# Substitutions in a nanobody designed against a phage minor tail protein

The target is a minor tail protein from an unclassified Caudoviricetes phage, possibly a single domain of it.

Target sequence: MTITETPTYTVRAMADGMILSDLTGGDWESAKSAYAALERYYLNLPDASLATGVTLQLFTESTGYVEYEVTFA

Starting nanobody, numbered sequentially along the chain: QVQLQESGGGLVQPGGSLRLSCAASGSVSILPDLGWYRQAPGKQRELVAAIDILGITNYADSVKGRFTISRDNAKNTVYLQMNSLKPEDTAVYYCTAGGTLSNPNYWGQGTQVTVSS

Folding the sequences together gives this model.
């Protein structure tokens, strides 16, 4: 069994089957920062209904494991 | 509905500068990733510059140090400042929004930039 040495992460926002934002290839700390920034971005839109149905995920690229997820109502 | 409209293209001499603007209408605020592509005659479209929500930029090697992407979220506008222009920069420049870096979802109509002595 070979252990992958340096995992990389994707932060992705999606709605209605479309990718709205896609930030790939970062390390854990940069991915956490991107997730927080996108979460704040969608929470602070002037018209909150624009974020309805947006799903924001942070996932590990090699496994697809979703570390963080939120869907805005 | 998101619509992107580029402006600021034109004819310029080598070494000159241009600033492209891309005005967005509709719900562009839900598309936090913005970029610029270009297509020269007989060539495939290529990424020029992209900017994410954190302000982190990505540039094609051919334009690094000469071009600067920026955004003004209050105006729903993305800009491309092009300095030290070369004949090789001649192309139609497209504003993009959303999708992935390699496959943007929304494209403007394009603005022609011609660098000619």
């Amino acid at each position: 069994m070979t252990i992958t040495e340096t995992p990389t992460y994707t932060v992705r926002a999606m709605a209605d089957g479309m990718i709205l934002s896609d930030l790939t290839g970062g390390d854990w700390e940069s991915a956490k920062s991107a997730y927080a920034a996108l979460e704040r971005y969608y929470l602070n839109l002037p018209d909150a209904s624009l974020a309805t149905g947006v799903t924001l995920q942070l996932f590990t690229e090699s496994t697809g494991y979703v570390e963080y997820e939120v869907t805005f109502a | 509905q998101v619509q992107l409209q580029e402006s600021g293209g034109g004819l310029v001499q080598p070494g000159g500068s241009l600033r492209l603007s891309c005005a967005a209408s509709g719900s562009v605020s839900i598309l936090p990733d913005l970029g610029w592509y270009r297509q020269a005659p007989g060539k495939q479209r290529e990424l020029v510059a992209a900017i994410d929500i954190l302000g982190i930029t990505n540039y094609a090697d051919s334009v690094k140090g000469r071009f600067t992407i920026s955004r003004d979220n209050a105006k729903n506008t993305v800009y491309l400042q092009m300095n030290s222009l070369k004949p090789e920069d001649t192309a139609v420049y497209y504003c993009t929004a959303g999708g992935t870096l390699s496959n943007p979802n929304y494209w403007g109509q394009g603005t022609q930039v011609t660098v000619s002595s």

All structures and binding effects described here are computed predictions rather than experimental measurements.

## 1. I30→V

The substitution I30→V, in the nanobody's CDR1, ranks worse than the starting design, which remains the baseline. I30 rests against target L50, a helical residue, whereas the valine variant cannot be placed reliably on the target. Valine is also branched and hydrophobic but is one carbon shorter, so it may not reach the leucine as well.

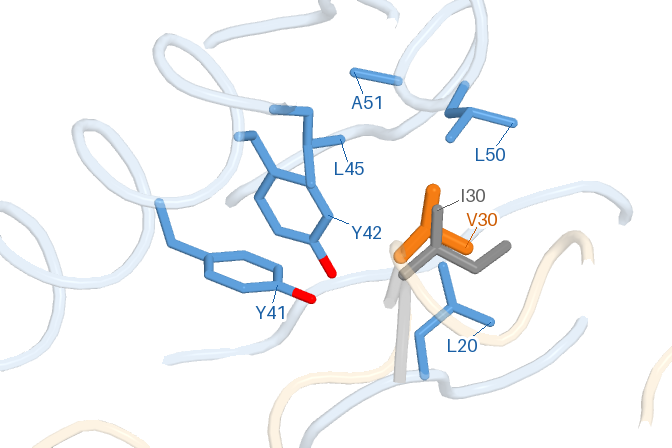
Binder I30→V near target Y41, Y42, L45 and L50, with the old side chain in gray, the new one in orange and target residues in blue. Dashes in these pictures mark polar contacts in a single prediction; the discussion ignores those that don't recur across predictions.

## 2. I53→P

In CDR2, I53→P is predicted to impair binding severely and is not kept. The isoleucine lies against L38 and Y41 on a target helix, and the variant has no dependable bound structure. Proline shortens the hydrophobic reach and restricts the backbone, which this particular baseline apparently cannot accommodate.

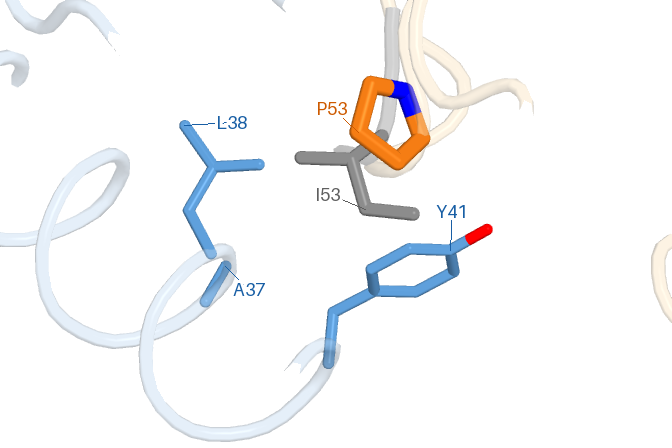
Binder I53→P, laid onto the baseline pose, beside target A37, L38 and Y41.

## 3. D33→Y

Predicted affinity is much lower with D33→Y in CDR1, and the aspartate stays. D33 sits against a target strand, hydrogen-bonding to S21 and to the backbone of D22. How the tyrosine variant would bind is uncertain. A bulky aromatic ring probably cannot reproduce the close polar contacts of a short carboxylate.

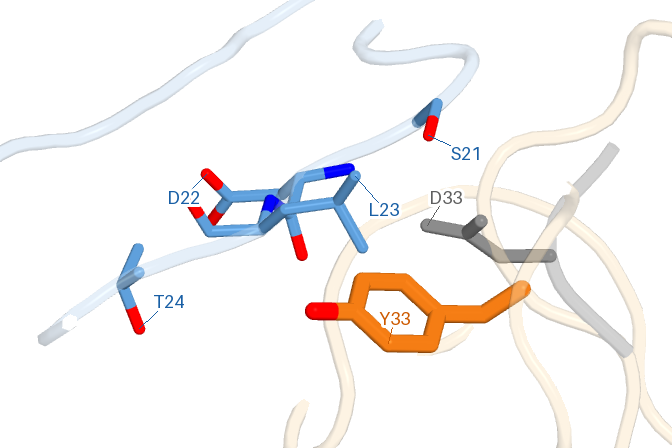
Binder D33→Y, laid onto the baseline pose, beside target S21, D22 and L23.

## 4. N105→M

With N105→M in CDR3, predicted binding is essentially unchanged, so the baseline stands. The asparagine hydrogen-bonds to the backbone of target I19. Methionine gives up that bond and leans on target M18, which binder V2 now also contacts. The added hydrophobic contact appears to offset the lost polar one.

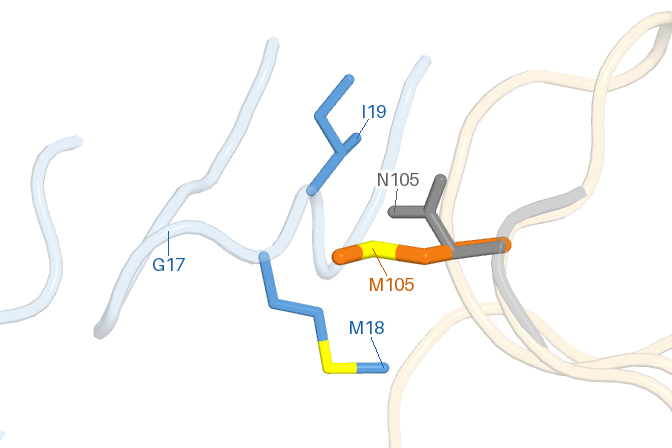
Binder N105→M beside target M18 and I19, with the baseline binder laid onto the new pose.

## 5. D33→S

The CDR1 variant D33→S ranks far worse and is discarded. Its placement on the target is unresolved. Serine is small and polar, but its lone hydroxyl is probably too short to replace the aspartate's bonds to target S21 and the D22 backbone. Since tyrosine also fares poorly, excess bulk alone does not account for the sensitivity here.

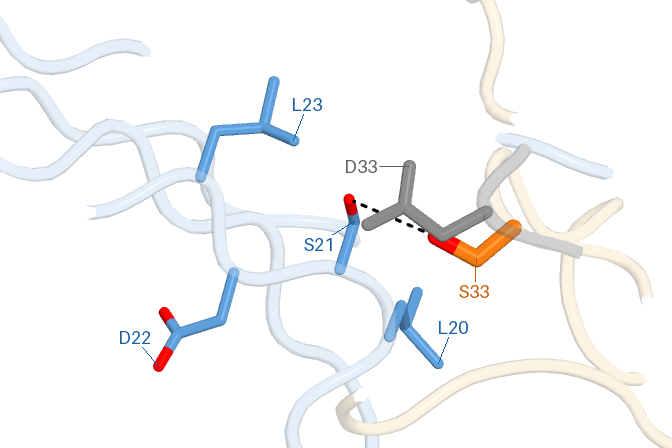
Binder D33→S beside target L20, S21, D22 and L23.

## 6. G98→M

G98→M, in CDR3, is predicted to destabilize the complex and is not carried forward. The glycine only grazes target I19 and L20, and no reliable binding mode emerges with methionine. Light contact need not mean spare room: a side chain here may crowd the strand or alter the loop next to binder G99, which bonds to the target backbone.

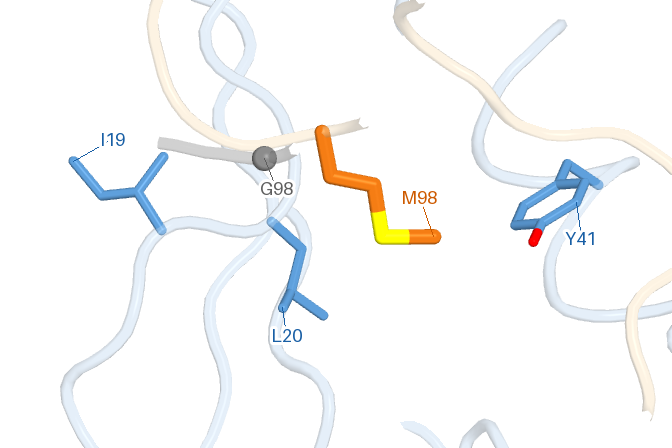
Binder G98→M near target I19, L20 and Y41.

## 7. D33→P

Predicted binding is reduced by D33→P in CDR1, leaving the baseline as it is. The variant's bound arrangement is uncertain. Proline has no side-chain group that could bond to target S21 or the D22 backbone, so the loss again points to the carboxylate. The contacts do not explain why proline costs less than serine or tyrosine.

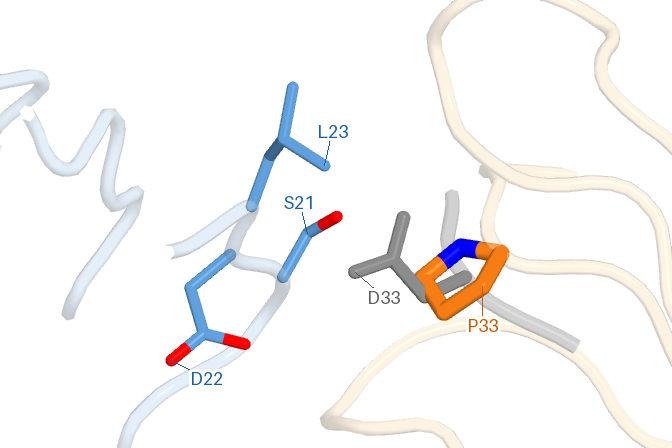
Binder D33→P beside target S21, D22 and L23.

## 8. G98→I

The CDR3 substitution G98→I ranks far worse, and glycine is retained. Where glycine approaches target I19 and L20 only lightly, isoleucine leaves the complex without a well-defined structure. It branches close to the backbone and is less adaptable than methionine, which may aggravate crowding despite the hydrophobic surroundings.

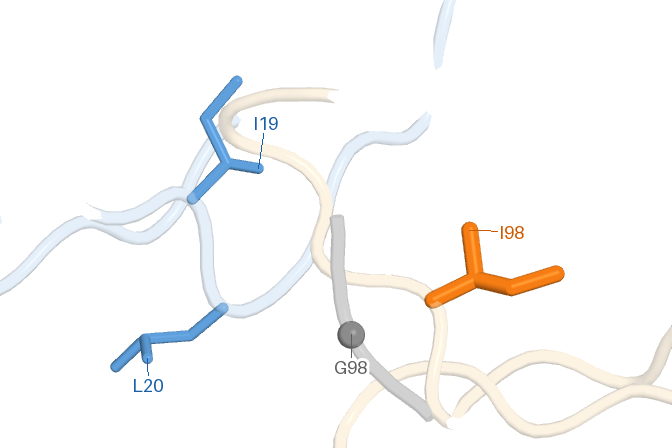
Binder G98→I, laid onto the baseline pose, beside target I19 and L20.

## 9. G99→M

Predicted affinity is lower for G99→M in CDR3, which is dropped. G99 forms a backbone-to-backbone hydrogen bond with target I19, and the variant cannot be positioned with confidence. Methionine could in principle make the same bond, so the likelier problem is that its side chain hinders the close approach or loop shape that glycine allows.

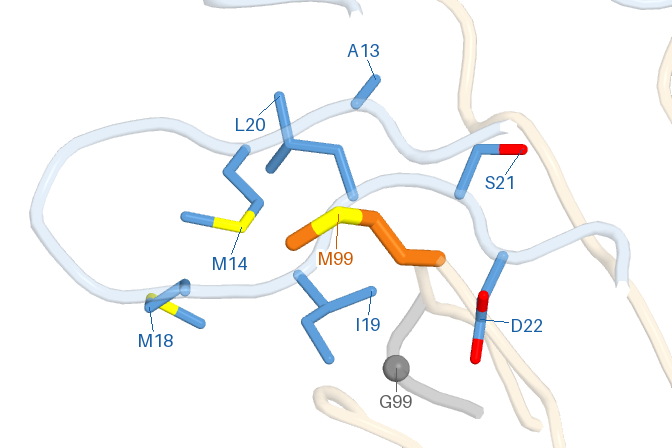
Binder G99→M, laid onto the baseline pose, near target A13, M14 and M18 through D22.

## 10. T100→N

T100→N, also in CDR3, is predicted to impair binding, and the starting design is still the baseline. Threonine lies against target D22, while the asparagine variant has no trustworthy bound model. An amide could hydrogen-bond to that aspartate, but the compact, branched shape of threonine may suit the site better.

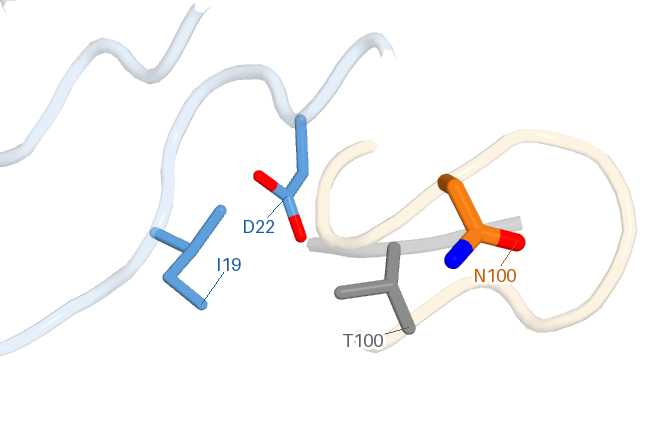
Binder T100→N beside target I19 and D22.

## 11. P32→N

Predicted binding is greatly improved by P32→N in CDR1, and this variant becomes the baseline. Proline rests on target L20, whereas asparagine only brushes I19 and L20. The gains lie elsewhere: the backbone of binder I30 now hydrogen-bonds to target Y41, and binder I53 reaches target Y42, although binder D52 loses its packing against target L23. Removing the rigid proline plausibly lets CDR1 settle into a better fit against the helix.

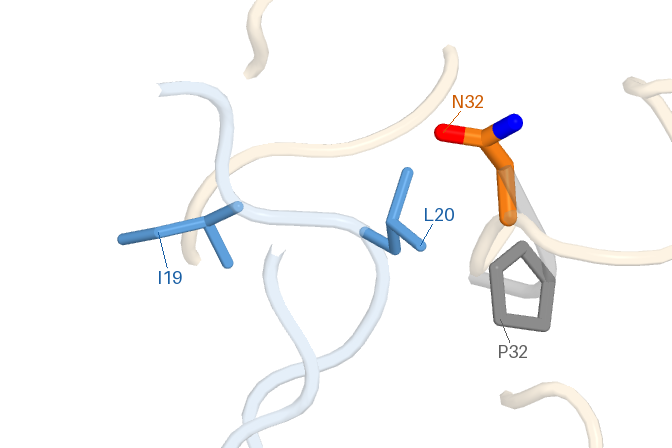
Binder P32→N beside target I19 and L20, with the previous baseline laid onto the new pose.

## 12. D52→N

The CDR2 substitution D52→N ranks better and is added to the baseline alongside N32. Both aspartate and asparagine make only marginal contact with target L23, so the contacts do not explain the gain. Asparagine keeps the shape while removing a negative charge, which may be favorable beside a leucine and on an acidic target.

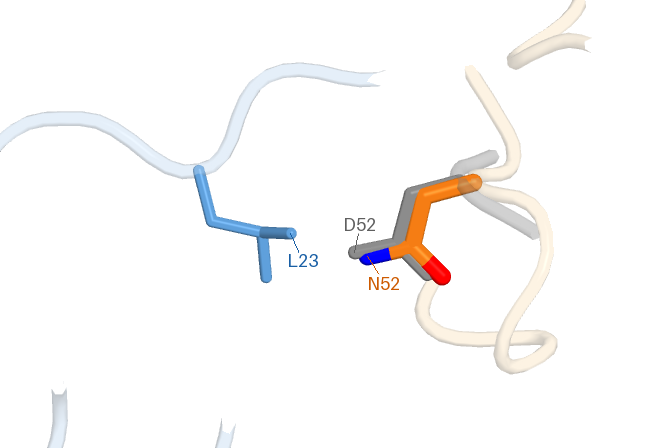
Binder D52→N beside target L23.

## 13. G98→L

In the updated baseline, G98→L in CDR3 is predicted to destabilize the complex strongly and is rejected. Leucine trades the glycine's slight contact with target I19 and L20 for packing against M18, while binder T100 loses its contact with target D22. This suggests that the added bulk displaces CDR3, in keeping with the methionine and isoleucine results. A new hydrophobic contact can cost more than it contributes.

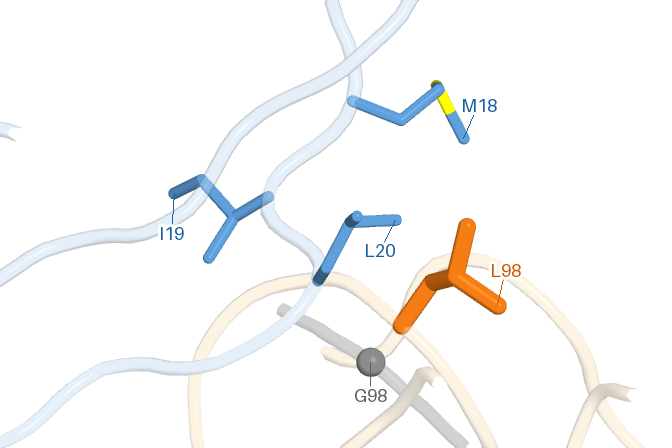
Binder G98→L beside target M18, I19 and L20.

## 14. S27→Q

S27→Q in CDR1 leaves predicted affinity about the same and is not adopted. Serine and glutamine both lie against target L50. The longer polar side chain finds no new partner, and a leucine side chain offers its amide nothing to hydrogen-bond with.

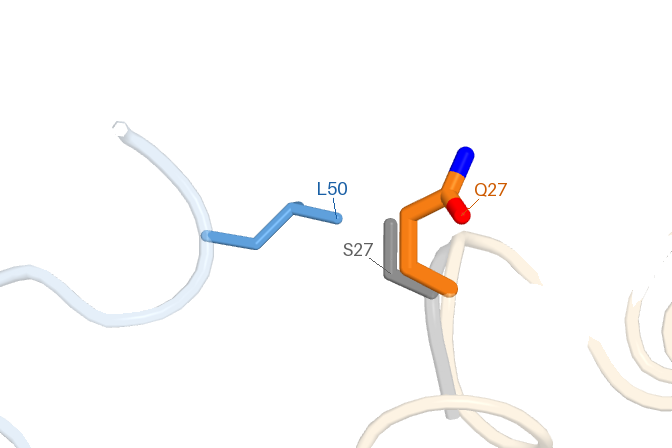
Binder S27→Q beside target L50.

## 15. L54→H

Predicted binding is sharply reduced by L54→H in CDR2, so leucine stays. In the baseline, L54 covers target A37 and L38 on the helix, and with histidine the bound structure becomes uncertain. A flat, polar imidazole is probably a poor match for this aliphatic patch, which has no side chains to satisfy the ring's nitrogens.

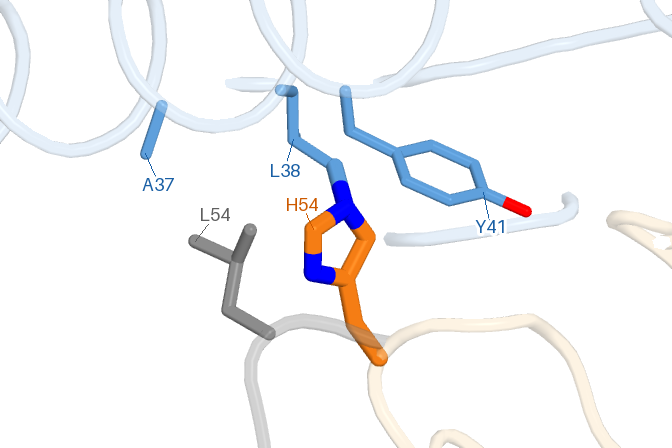
Binder L54→H beside target A37, L38 and Y41.

## 16. I53→P

Applied to the baseline carrying N32 and N52, I53→P in CDR2 is predicted to improve binding and is kept. Proline preserves the isoleucine's contacts with target S21, L38 and Y41 but gives up Y42. Binder L31 shifts from target L50 to Y42, binder I56 meets target L23, and framework residue N73 hydrogen-bonds to target Y41.

The compact ring seems to let neighboring residues move closer to the target. The same substitution is strongly unfavorable in variant 2, so its effect depends on the earlier changes at positions 32 and 52, though their separate roles are not isolated.

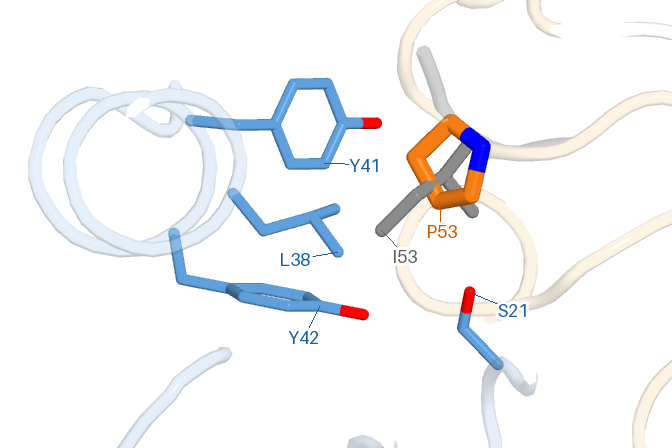
Binder I53→P beside target S21, L38, Y41 and Y42.

## 17. Y106→V

The CDR3 variant Y106→V ranks about level with the baseline and does not replace it. Tyrosine lies against target M18, while the smaller valine makes no consistent contact with the target. Elsewhere, binder L31 regains target L50 and binder I56 loses target L23. The aromatic contact with M18 therefore appears to be dispensable or readily compensated.

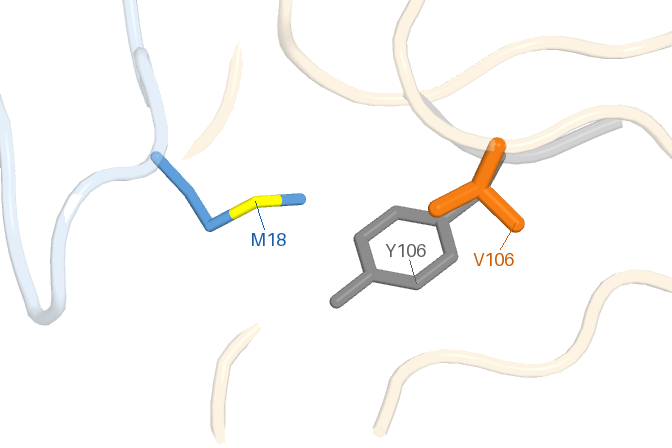
Binder Y106→V beside target M18.

## 18. S27→N

No appreciable change in predicted binding follows S27→N in CDR1, and serine is retained. In this baseline the serine only skims target L50. Asparagine sits against it more fully, and binder L31 also contacts it again. As with glutamine, a larger polar residue here seems to be tolerated without adding anything useful.

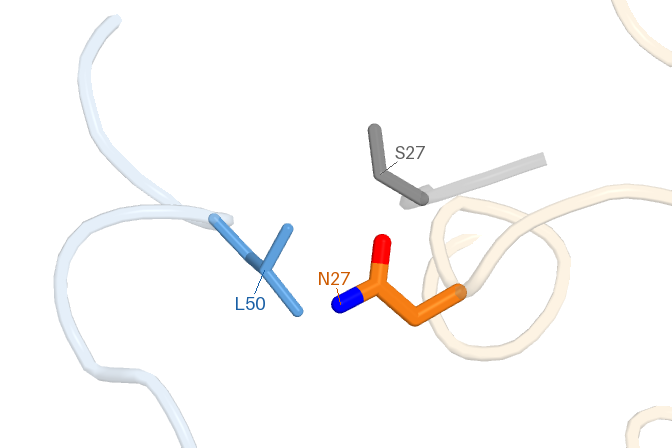
Binder S27→N beside target L50.

## 19. N32→F

With N32→F in CDR1, predicted affinity is roughly unchanged, and the baseline keeps N32. Asparagine now rests against target L20, and phenylalanine extends that contact to M18. That such different side chains perform alike suggests that the large gain in variant 11 comes from removing proline more than from the chemistry of asparagine.

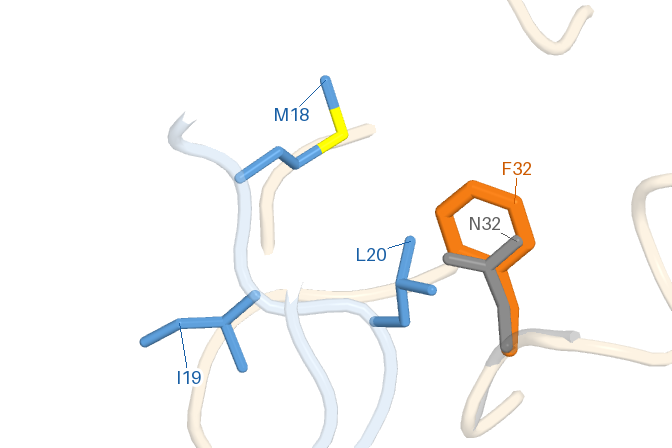
Binder N32→F beside target M18, I19 and L20.

## Final design

The best design overall is variant 16, which carries P32→N, D52→N and I53→P. It ranks far better than the starting nanobody, and its interface is predicted with confidence.

Final sequence: QVQLQESGGGLVQPGGSLRLSCAASGSVSILNDLGWYRQAPGKQRELVAAINPLGITNYADSVKGRFTISRDNAKNTVYLQMNSLKPEDTAVYYCTAGGTLSNPNYWGQGTQVTVSS

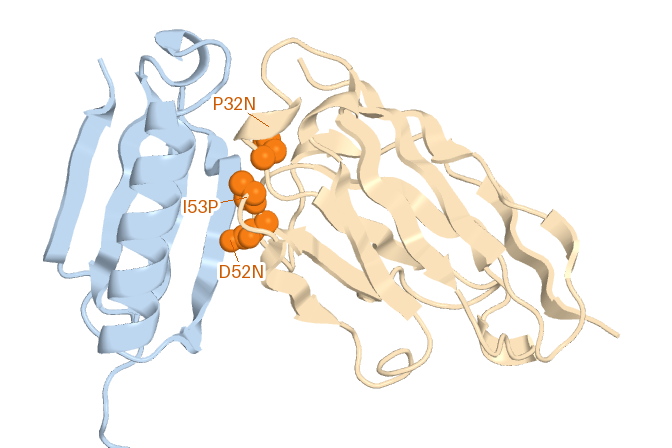
The final complex, with the target in pale blue, the binder in pale orange and the side chains that differ from the start as orange spheres.

## What the predictions favor for this target

Along the target strand from M18 to L23, the predictions favor specific hydrogen bonds and a close backbone approach. Binder D33 bonds to target S21 and to the backbones of L20 and D22, and every replacement tried ranks worse. Binder G99 pairs with the backbone of target I19, and binder T100 rests on target D22. Glycine is preferred at binder positions 98 and 99, and threonine at 100.

Around target A37, L38, Y41, Y42 and L45, the predictions favor hydrophobic side chains supported by hydrogen bonds to the tyrosines. Binder I30, L31, P53 and L54 supply the packing, while the backbones of I30 and L31, together with N73, supply the bonds. Binder position 32 does better without proline, and position 52 with a neutral amide. Proline at 53 is favored only in the background carrying both changes.

Binder positions 27, 105 and 106 tolerate the substitutions tried, and extra contact with target M18 or L50 brings no predicted gain by itself. The changes to avoid are replacing D33, adding bulk at G98 or G99, shortening I30, exchanging T100 for asparagine, and putting a polar ring at position 54.